# Antibody mutations against a LuxR family regulator

The target is a LuxR family bacterial regulatory protein from Bacteroidaceae: MQSKDIPTKREQDVLQAVAKGLNTHEIAHLLGISENTVETFRKKLLSKFGAKNAIDLVVKAVSQGWVSVQ

The starting antibody Fv, numbered sequentially along each chain: VH: QVQLQESGGDLVKPGGSLRLSCAASGFSISSKPMNWVRQAPGKGLEWLSSIDAKIGLINYADSVKGRFTISRDNAKNSLYLQMNSLRAEDTAVYYCARASDDITSLYALAYWGQGTLVTVSS VL: QSALTQPPSASGSPGQSVTISCTGTSSDVRGLIDVSWYQQHPGKAPKLMIYEESKRPSGVPDRFSGSKSGNTASLTVSGLQAEDEADYFCSSSADLMVIVFGGGTKLTVL

This is the structural model for those sequences.
């Protein structure tokens, strides 16, 4: 993964939240940001991981070590 | 002024139970994530648990998972730690802590109570 | 990050600068995220000195500074004073709403 393709710290928080099954409203509340901003981060994450949807994103993130299975 | 005050530390025998309380003032306990952190005598800090006030996201350190339960009572503006199956290694000062006012800083613990001592000994 | 390593001790004379390191494991692809530093005097609760790698809370003197490079964060205390003698702990995000602390560094002012 190139330097520009590495998730930022806020994107990593969003990634972890998606992996825990939180919806956009819950993520926005937890992180203190708007739902539109959460959706922007979700789109950036899909692009950075080359994922077509949230399930694909989580699978790729787990396989690459960004998310731990617990 | 944001203030946190722990209570409930005591001497207990191994296998016993204890409930710690943390009274919050100057803010609503439902407005920020809350944390428990402990420090064994002469040792470093160990993060134990967190709870988000509104969506109820709860986390535990592996060392206490299954034995300790974090909870809150919004009406009393208080945080709790129920500790069961206590062991000698649980002997520590227990702190409650709240995240910084900076909305971007979920992991910076800006406000701490004075701590309450739990001693687990035969 | 799943574990953070700090030197167990550091020392300096009054007026000097001291840097304390905090290193994450290289196998953790997430790296150091949201690094904070805490000062703790004996018998007292920890005090937040630095957060988000380099930000100072209100009331913390600017002689305390933080930085991060690669998988290592650093706390630098310049113009060292006797009151700076304390334990210093780093922390990082380990997971969403999960924090890990370093083992601590005892700073001695000679």
């Amino acid at each position: 993964m190139q330097s520009k393709d590495i998730p930022t710290k806020r994107e990593q928080d969003v990634l972890q939240a998606v992996a825990k099954g939180l919806n956009t409203h819950e993520i926005a509340h937890l992180l203190g940001i708007s739902e539109n901003t959460v959706e922007t981060f979700r789109k950036k994450l899909l692009s950075k991981f080359g994922a077509k949807n949230a399930i694909d994103l989580v699978v790729k993130a787990v396989s690459q070590g960004w998310v731990s299975v617990q | 002024q944001v203030q946190l005050q722990e209570s409930g530390g005591d001497l207990v025998k191994p296998g016993g139970s204890l409930r710690l309380s943390c009274a919050a003032s100057g803010f609503s306990i439902s407005s920020k994530p809350m944390n428990w952190v402990r420090q064994a005598p002469g040792k470093g800090l160990e993060w134990l648990s967190s709870i988000d006030a509104k969506i109820g996201l709860i986390n535990y350190a592996d060392s206490v998972k299954g034995r300790f339960t974090i909870s809150r009572d919004n009406a009393k503006n208080s945080l709790y730690l129920q500790m069961n199956s206590l062991r000698a290694e649980d002997t520590a000062v227990y702190y409650c802590a709240r995240a910084s006012d900076d909305i971007t800083s979920l992991y910076a613990l800006a406000y701490w109570g004075q701590g309450t001592l739990v001693t687990v000994s035969s | 990050q799943s574990a953070l390593t700090q030197p167990p001790s550091a020392s300096g004379s009054p007026g000097q600068s001291v840097t304390i390191s905090c290193t994450g494991t290289s196998s953790d692809v997430r790296g150091l995220i949201d690094v904070s530093w805490y000062q703790q005097h004996p018998g007292k609760a920890p005090k937040l000195m630095i957060y988000e790698e380099s930000k100072r809370p209100s009331g913390v003197p600017d002689r305390f500074s933080g930085s991060k490079s690669g998988n290592t964060a650093s706390l630098t205390v310049s113009g060292l004073q006797a009151e700076d003698e304390a334990d210093y702990f780093c922390s990082s995000s380990a997971d969403l709403m999960v924090i890990v602390f370093g083992g601590g560094t005892k700073l001695t002012v000679l």

All structures and binding changes here are computed predictions, not measurements.

## VH I103V/T104V and VL L96F

Does VH I103V/T104V with VL L96F improve binding? No, predicted binding is far worse, and the starting sequence remains the working design. Originally, VH I103 in CDR-H3 packs on target G32, and VL L96 in CDR-L3 nestles among target D13, Q16, A17, K20 and L30. The candidate has no reliable pose, leaving the cause open.

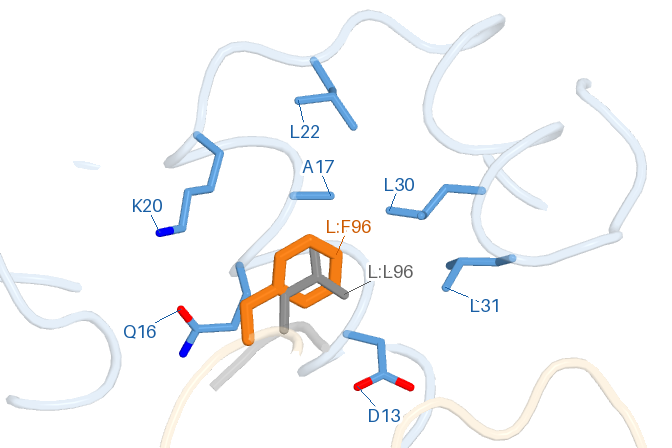
VL L96F near target D13, Q16, A17, K20 and L30, with the old side chain gray, the new orange and target residues blue. The close-ups each come from a single predicted structure, whose polar contacts are dashed; the discussion ignores those that don't recur across predictions.

## VH A99I/D102G and VL L32I

Does binding rise after VH A99I/D102G with VL L32I? Yes, it is predicted to rise, and this becomes the working design. None of these residues steadily touches the target before or after, so the effect may come through loop shape. VH L106 gains packing on target L31, and target K9 trades a salt bridge with VL D34 for one with VL E53.

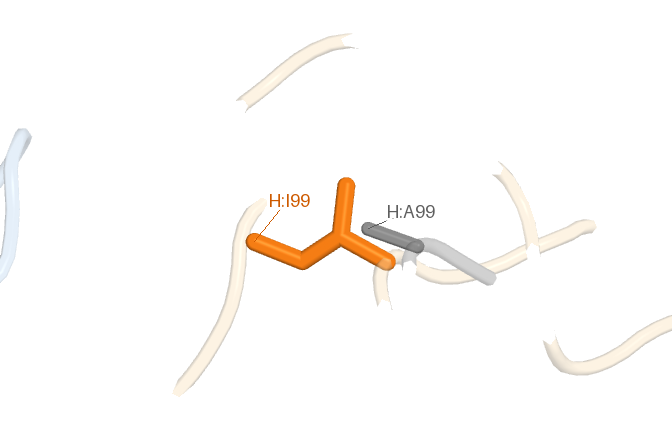
VH A99I, with no target residue close enough to draw.

## VL V29F

If the binder carried VL V29F, would binding strengthen? No, it is expected to weaken, so valine stays. In CDR-L1, valine packs on target G65 and W66, whereas phenylalanine keeps only W66. The ring may be too bulky to settle against the glycine.

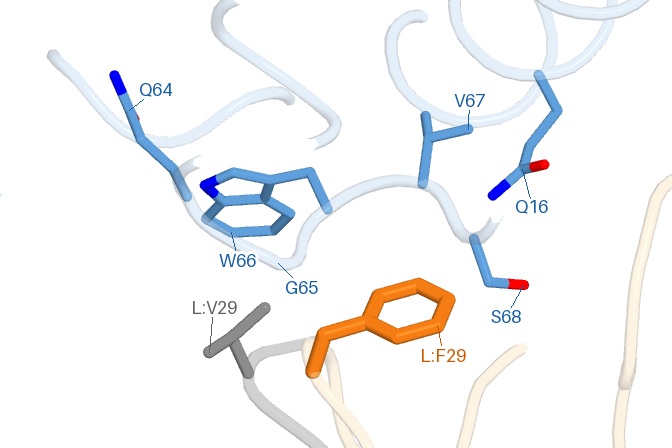
VL V29F near target G65 and W66.

## VH I55V

What happens to binding with VH I55V? It stays about level in the prediction, and isoleucine is retained. This CDR-H2 residue lies on target L22, E26, H29 and L30. Valine, one carbon smaller, gives up only H29, apparently at little cost.

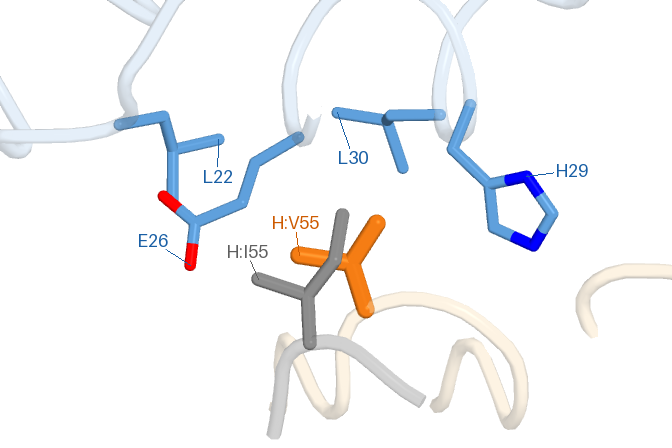
VH I55V beside target L22, E26, H29 and L30.

## VH I55L and VL D34F/M97S

Does VH I55L with VL D34F/M97S help? No, computed binding is far worse, and the candidate is dropped. It removes an acid beside target K9 and shrinks the methionine resting on target L30. Either could matter, as could the reshaped VH 55, but no dependable pose emerges to tell us.

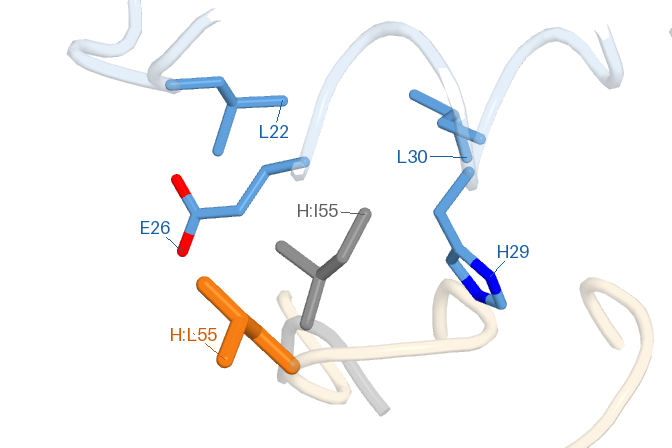
VH I55L laid onto the earlier design's pose, near target L22, E26, H29 and L30.

## VH D52S/T104S and VL L96I

Does binding rise after VH D52S/T104S with VL L96I? No, the prediction falls steeply, and nothing carries forward. VH D52 had packed on target L30, and VL L96 against the helix bearing target A17. Isoleucine branches closer to the backbone and might fit differently, but the pose is too uncertain to assign blame.

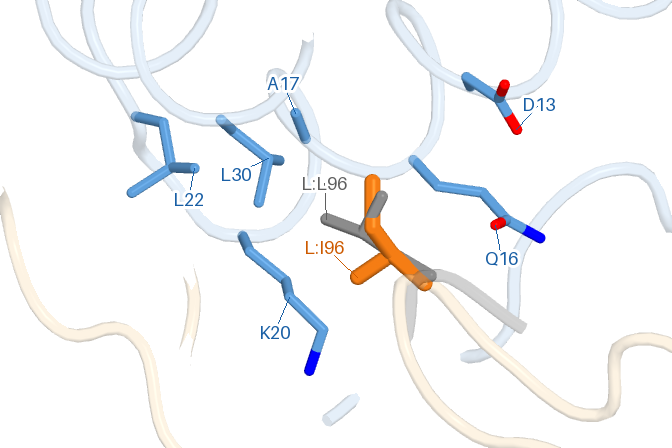
VL L96I near target D13, Q16, A17, K20 and L30.

## VH M34I

Would VH M34I strengthen binding? Yes, predicted binding gets stronger, and the mutation joins the working design. Neither side chain at this CDR-H1 position makes steady target contact. The position usually faces the domain's core, so isoleucine may adjust how neighboring loops sit. VH D52 gains packing on target H29, while VH I55 leaves target L30.

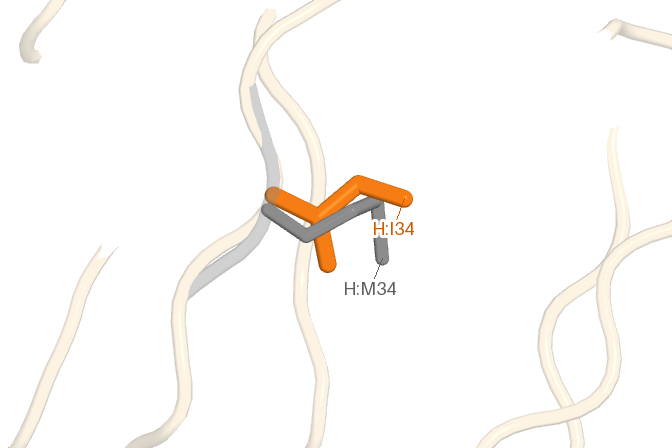
VH M34I, with no target residue within drawing range.

## VL L96P

What happens with VL L96P? Modelled binding deteriorates sharply, so leucine stays. Its packing across target D13, Q16, A17, K20 and L30 gives way to no trustworthy pose. Proline has less reach and constrains the backbone, and either could disrupt this site.

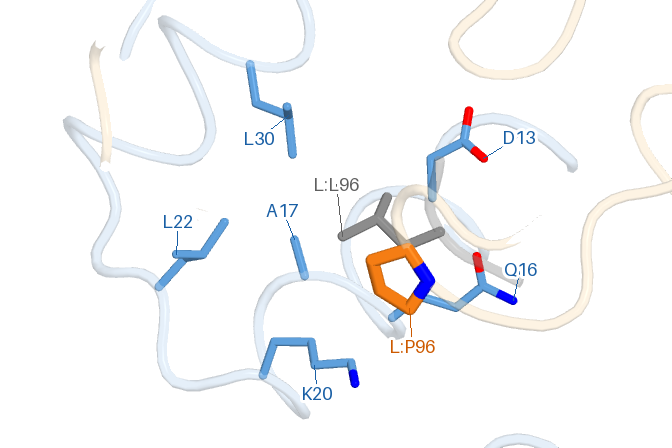
VL L96P near target D13, Q16, A17, K20 and L30.

## VH P33I/I55R and VL I33T

Does VH P33I/I55R with VL I33T improve binding? No, it is predicted to be far worse, and the candidate is discarded. The new VH I33 packs on target L30, and VH R55 adds a salt bridge to target E26. However, VL 33 loses its packing on target K9, and VH D52 loses its hydrogen bond to target H29. A new charge pair does not guarantee a better interface.

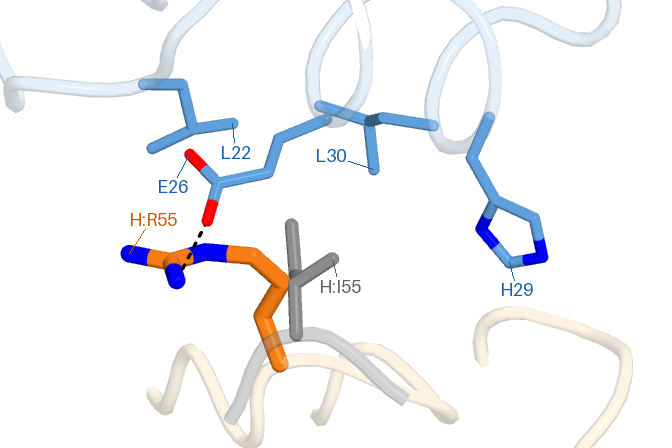
VH I55R beside target L22, E26, H29 and L30.

## VH D52A and VL D95L/L96Q

Does binding rise after VH D52A with VL D95L/L96Q? No, computed binding plunges, and the working design stands. Alanine cannot reproduce the VH D52 hydrogen bond to target H29, and glutamine makes the well-packed VL 96 polar. VL D95 had only grazed target Q16 and K20. Without a credible pose, these explanations remain guesses.

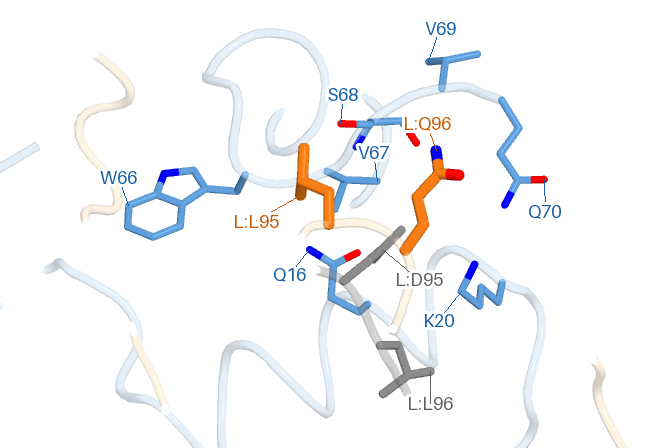
VL D95L/L96Q laid onto the earlier design's pose, near target Q16, K20 and W66.

## VL L96F

Would VL L96F alone strengthen binding? No, predicted binding stays about the same, and leucine is kept. The ring retains target Q16, A17, K20 and L30 and trades D13 for L22, while VH Y107 loses its hydrogen bond to target D13. A larger hydrophobe evidently fits, so the first candidate probably owed its result to its other mutations or its different background.

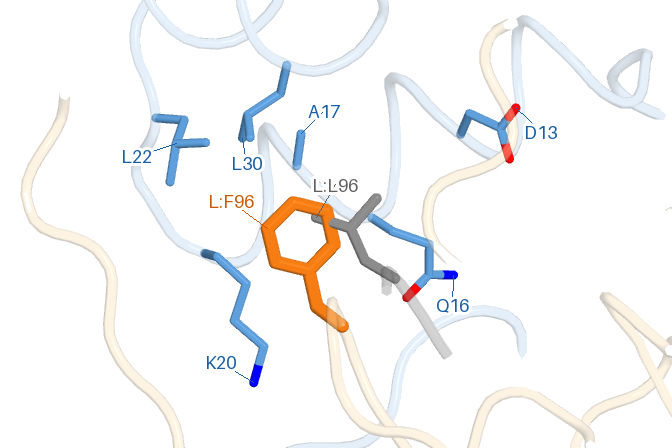
VL L96F among target D13, Q16, A17, K20, L22 and L30.

## VH D52L/I55V and VL V29G

What happens with VH D52L/I55V and VL V29G? Binding is expected to be much poorer, and all three are set aside. No convincing pose remains. Since VH I55V was tolerated earlier, suspicion falls on losing the hydrogen bond to target H29 or the valine against target G65 and W66.

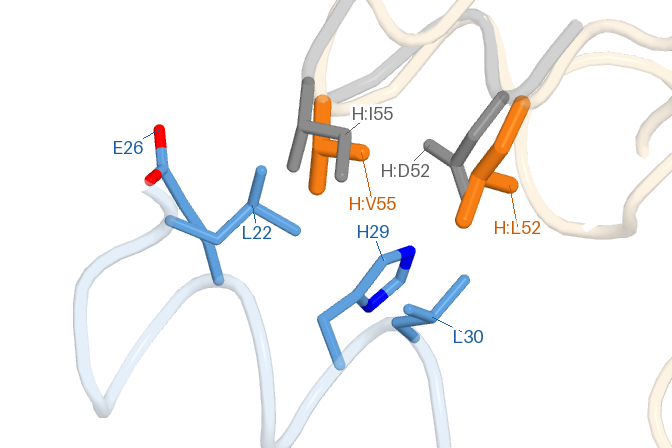
VH D52L/I55V near target L22, E26, H29 and L30.

## VL V29W

Does VL V29W improve binding? No, modelled binding is worse, and valine again stays. Like phenylalanine, tryptophan keeps target W66 but loses G65, reinforcing the inference that this spot suits a compact side chain. VL I33 also slips off target K9.

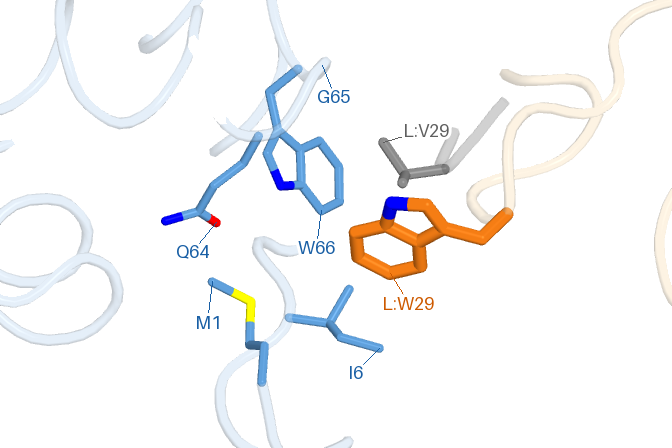
VL V29W near target Q64, G65 and W66.

## VH K54A/I55N/T104E

Does binding rise after VH K54A/I55N/T104E? No, it falls a long way in the prediction, and the candidate is dropped. VH A54 still touches target H29, and VH E104, like threonine, only brushes target R10. VH N55 hydrogen-bonds to the backbone of target E26 but leaves L22. The hydrogen bonds from VH D52 and Y107 also vanish, perhaps outweighing new VL contacts.

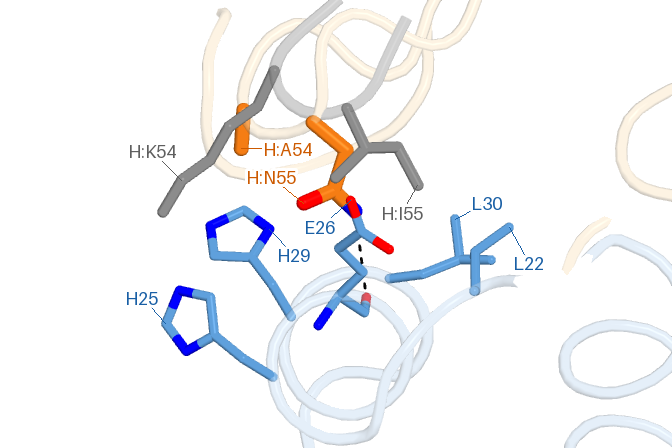
VH K54A/I55N near target L22, E26 and H29.

## VH K54R/I55F/Y107W

Would VH K54R/I55F/Y107W strengthen binding? No, it is predicted to weaken greatly, so none is adopted. VH F55 spreads onto target H29 and L30, while VH D52 loses both and VH R54 only skims them, suggesting crowding. VH W107 packs on target D13 but lacks the hydrogen bond that tyrosine made.

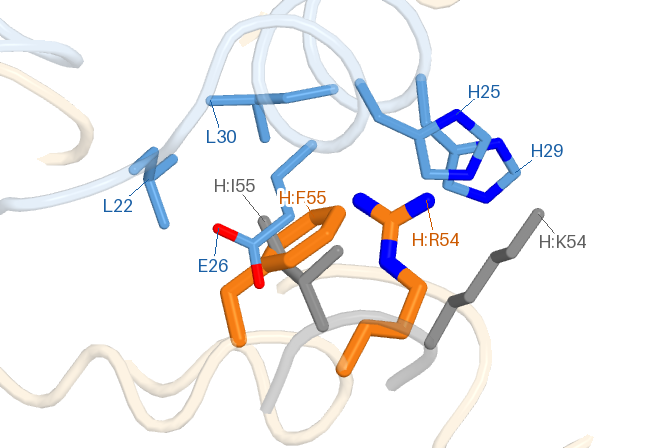
VH K54R/I55F near target L22, E26, H29 and L30.

## VH I55D/T104V and VL D95L

What happens with VH I55D/T104V and VL D95L? Computed binding drops heavily, and the working design is unchanged. VH D55 loses steady contact, plausibly repelled by target E26, and VH D52 lets go of target H29 and L30. VH V104 gains a backbone hydrogen bond to target R10, while VL L95 stays peripheral.

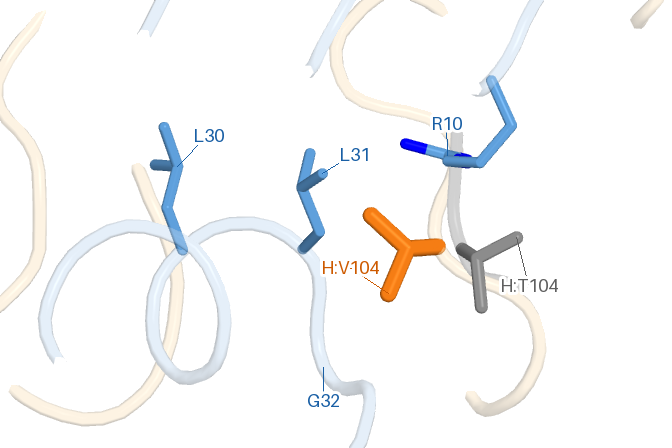
VH T104V near target R10, L31 and G32.

## VL D34G

Does VL D34G improve binding? No, predicted binding is worse, so aspartate stays. In the current working design, this CDR-L1 acid again forms a salt bridge with target K9, though it also lies near the like-charged target D13. Glycine makes no steady contact, and VL I33 loses K9 too. The attraction seems worth the nearby repulsion.

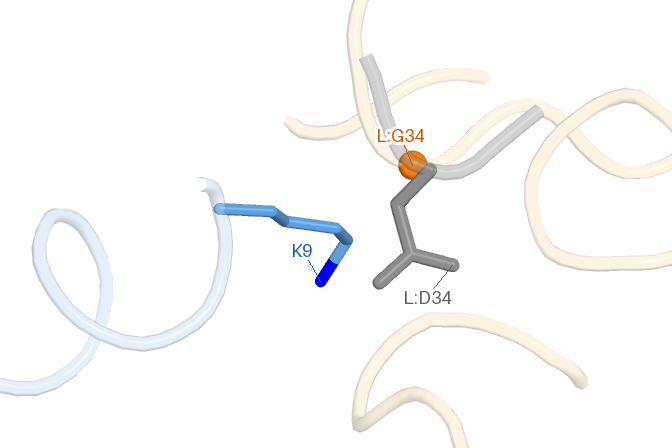
VL D34G near target K9.

## VH S30I/T104G and VL D95G

Does binding rise after VH S30I/T104G with VL D95G? Yes, it is predicted to rise, and all three are kept. VH 30 still only grazes target H29, and VL 95 gives up its faint contacts. VH G104 makes a backbone hydrogen bond to target R10, which also gains salt bridges with VL D34 and E52. Glycine may let the loop settle, but VH V104 made that hydrogen bond too, and no mutation can be credited separately.

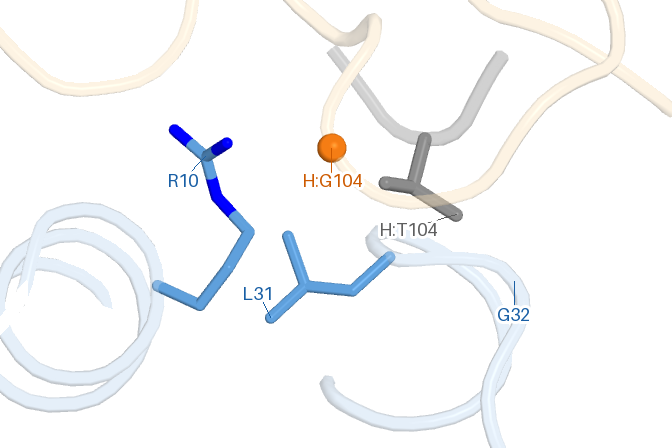
VH T104G near target R10, L31 and G32.

## What the predictions favor

The best design combines VH S30I/M34I/A99I/D102G/T104G with VL L32I/D95G: VH: QVQLQESGGDLVKPGGSLRLSCAASGFSIISKPINWVRQAPGKGLEWLSSIDAKIGLINYADSVKGRFTISRDNAKNSLYLQMNSLRAEDTAVYYCARISDGIGSLYALAYWGQGTLVTVSS VL: QSALTQPPSASGSPGQSVTISCTGTSSDVRGIIDVSWYQQHPGKAPKLMIYEESKRPSGVPDRFSGSKSGNTASLTVSGLQAEDEADYFCSSSAGLMVIVFGGGTKLTVL

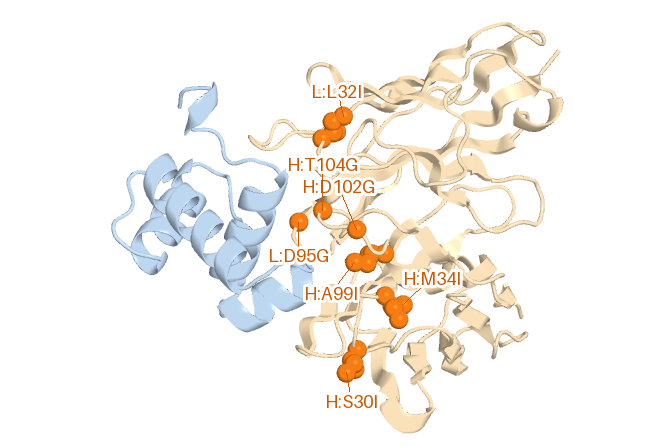
The final complex, with the target pale blue, the binder pale orange and the mutated side chains as orange spheres.

Its modelled interface is confident, and its predicted binding is far better than the start's. Every retained mutation sits where the original residue had little or no target contact, suggesting gains from how the loops are presented.

The predictions favor a hydrophobic center, with leucine at VL 96 against target A17 and its neighbors, though phenylalanine is tolerated. VL M97 and VH L106 add packing on target L30. Compact hydrophobes suit the flanks: isoleucine or valine at VH 55 against target L22 and E26, and valine at VL 29 against target G65 and W66.

Around that center, they favor acids at VL 34, 52 and 53 facing target K9 and R10, and a VH 104 backbone able to reach R10. They also favor keeping the hydrogen bonds from VH D52 to target H29 and from VH Y107 to target D13, although those residues were replaced only in combinations.

The clearest things to avoid are proline at VL 96, aromatic rings at VL 29 and glycine in place of the acid at VL 34. Polar, charged or aromatic residues at VH 55 also look unfavorable, with the caution that each arrived alongside other mutations.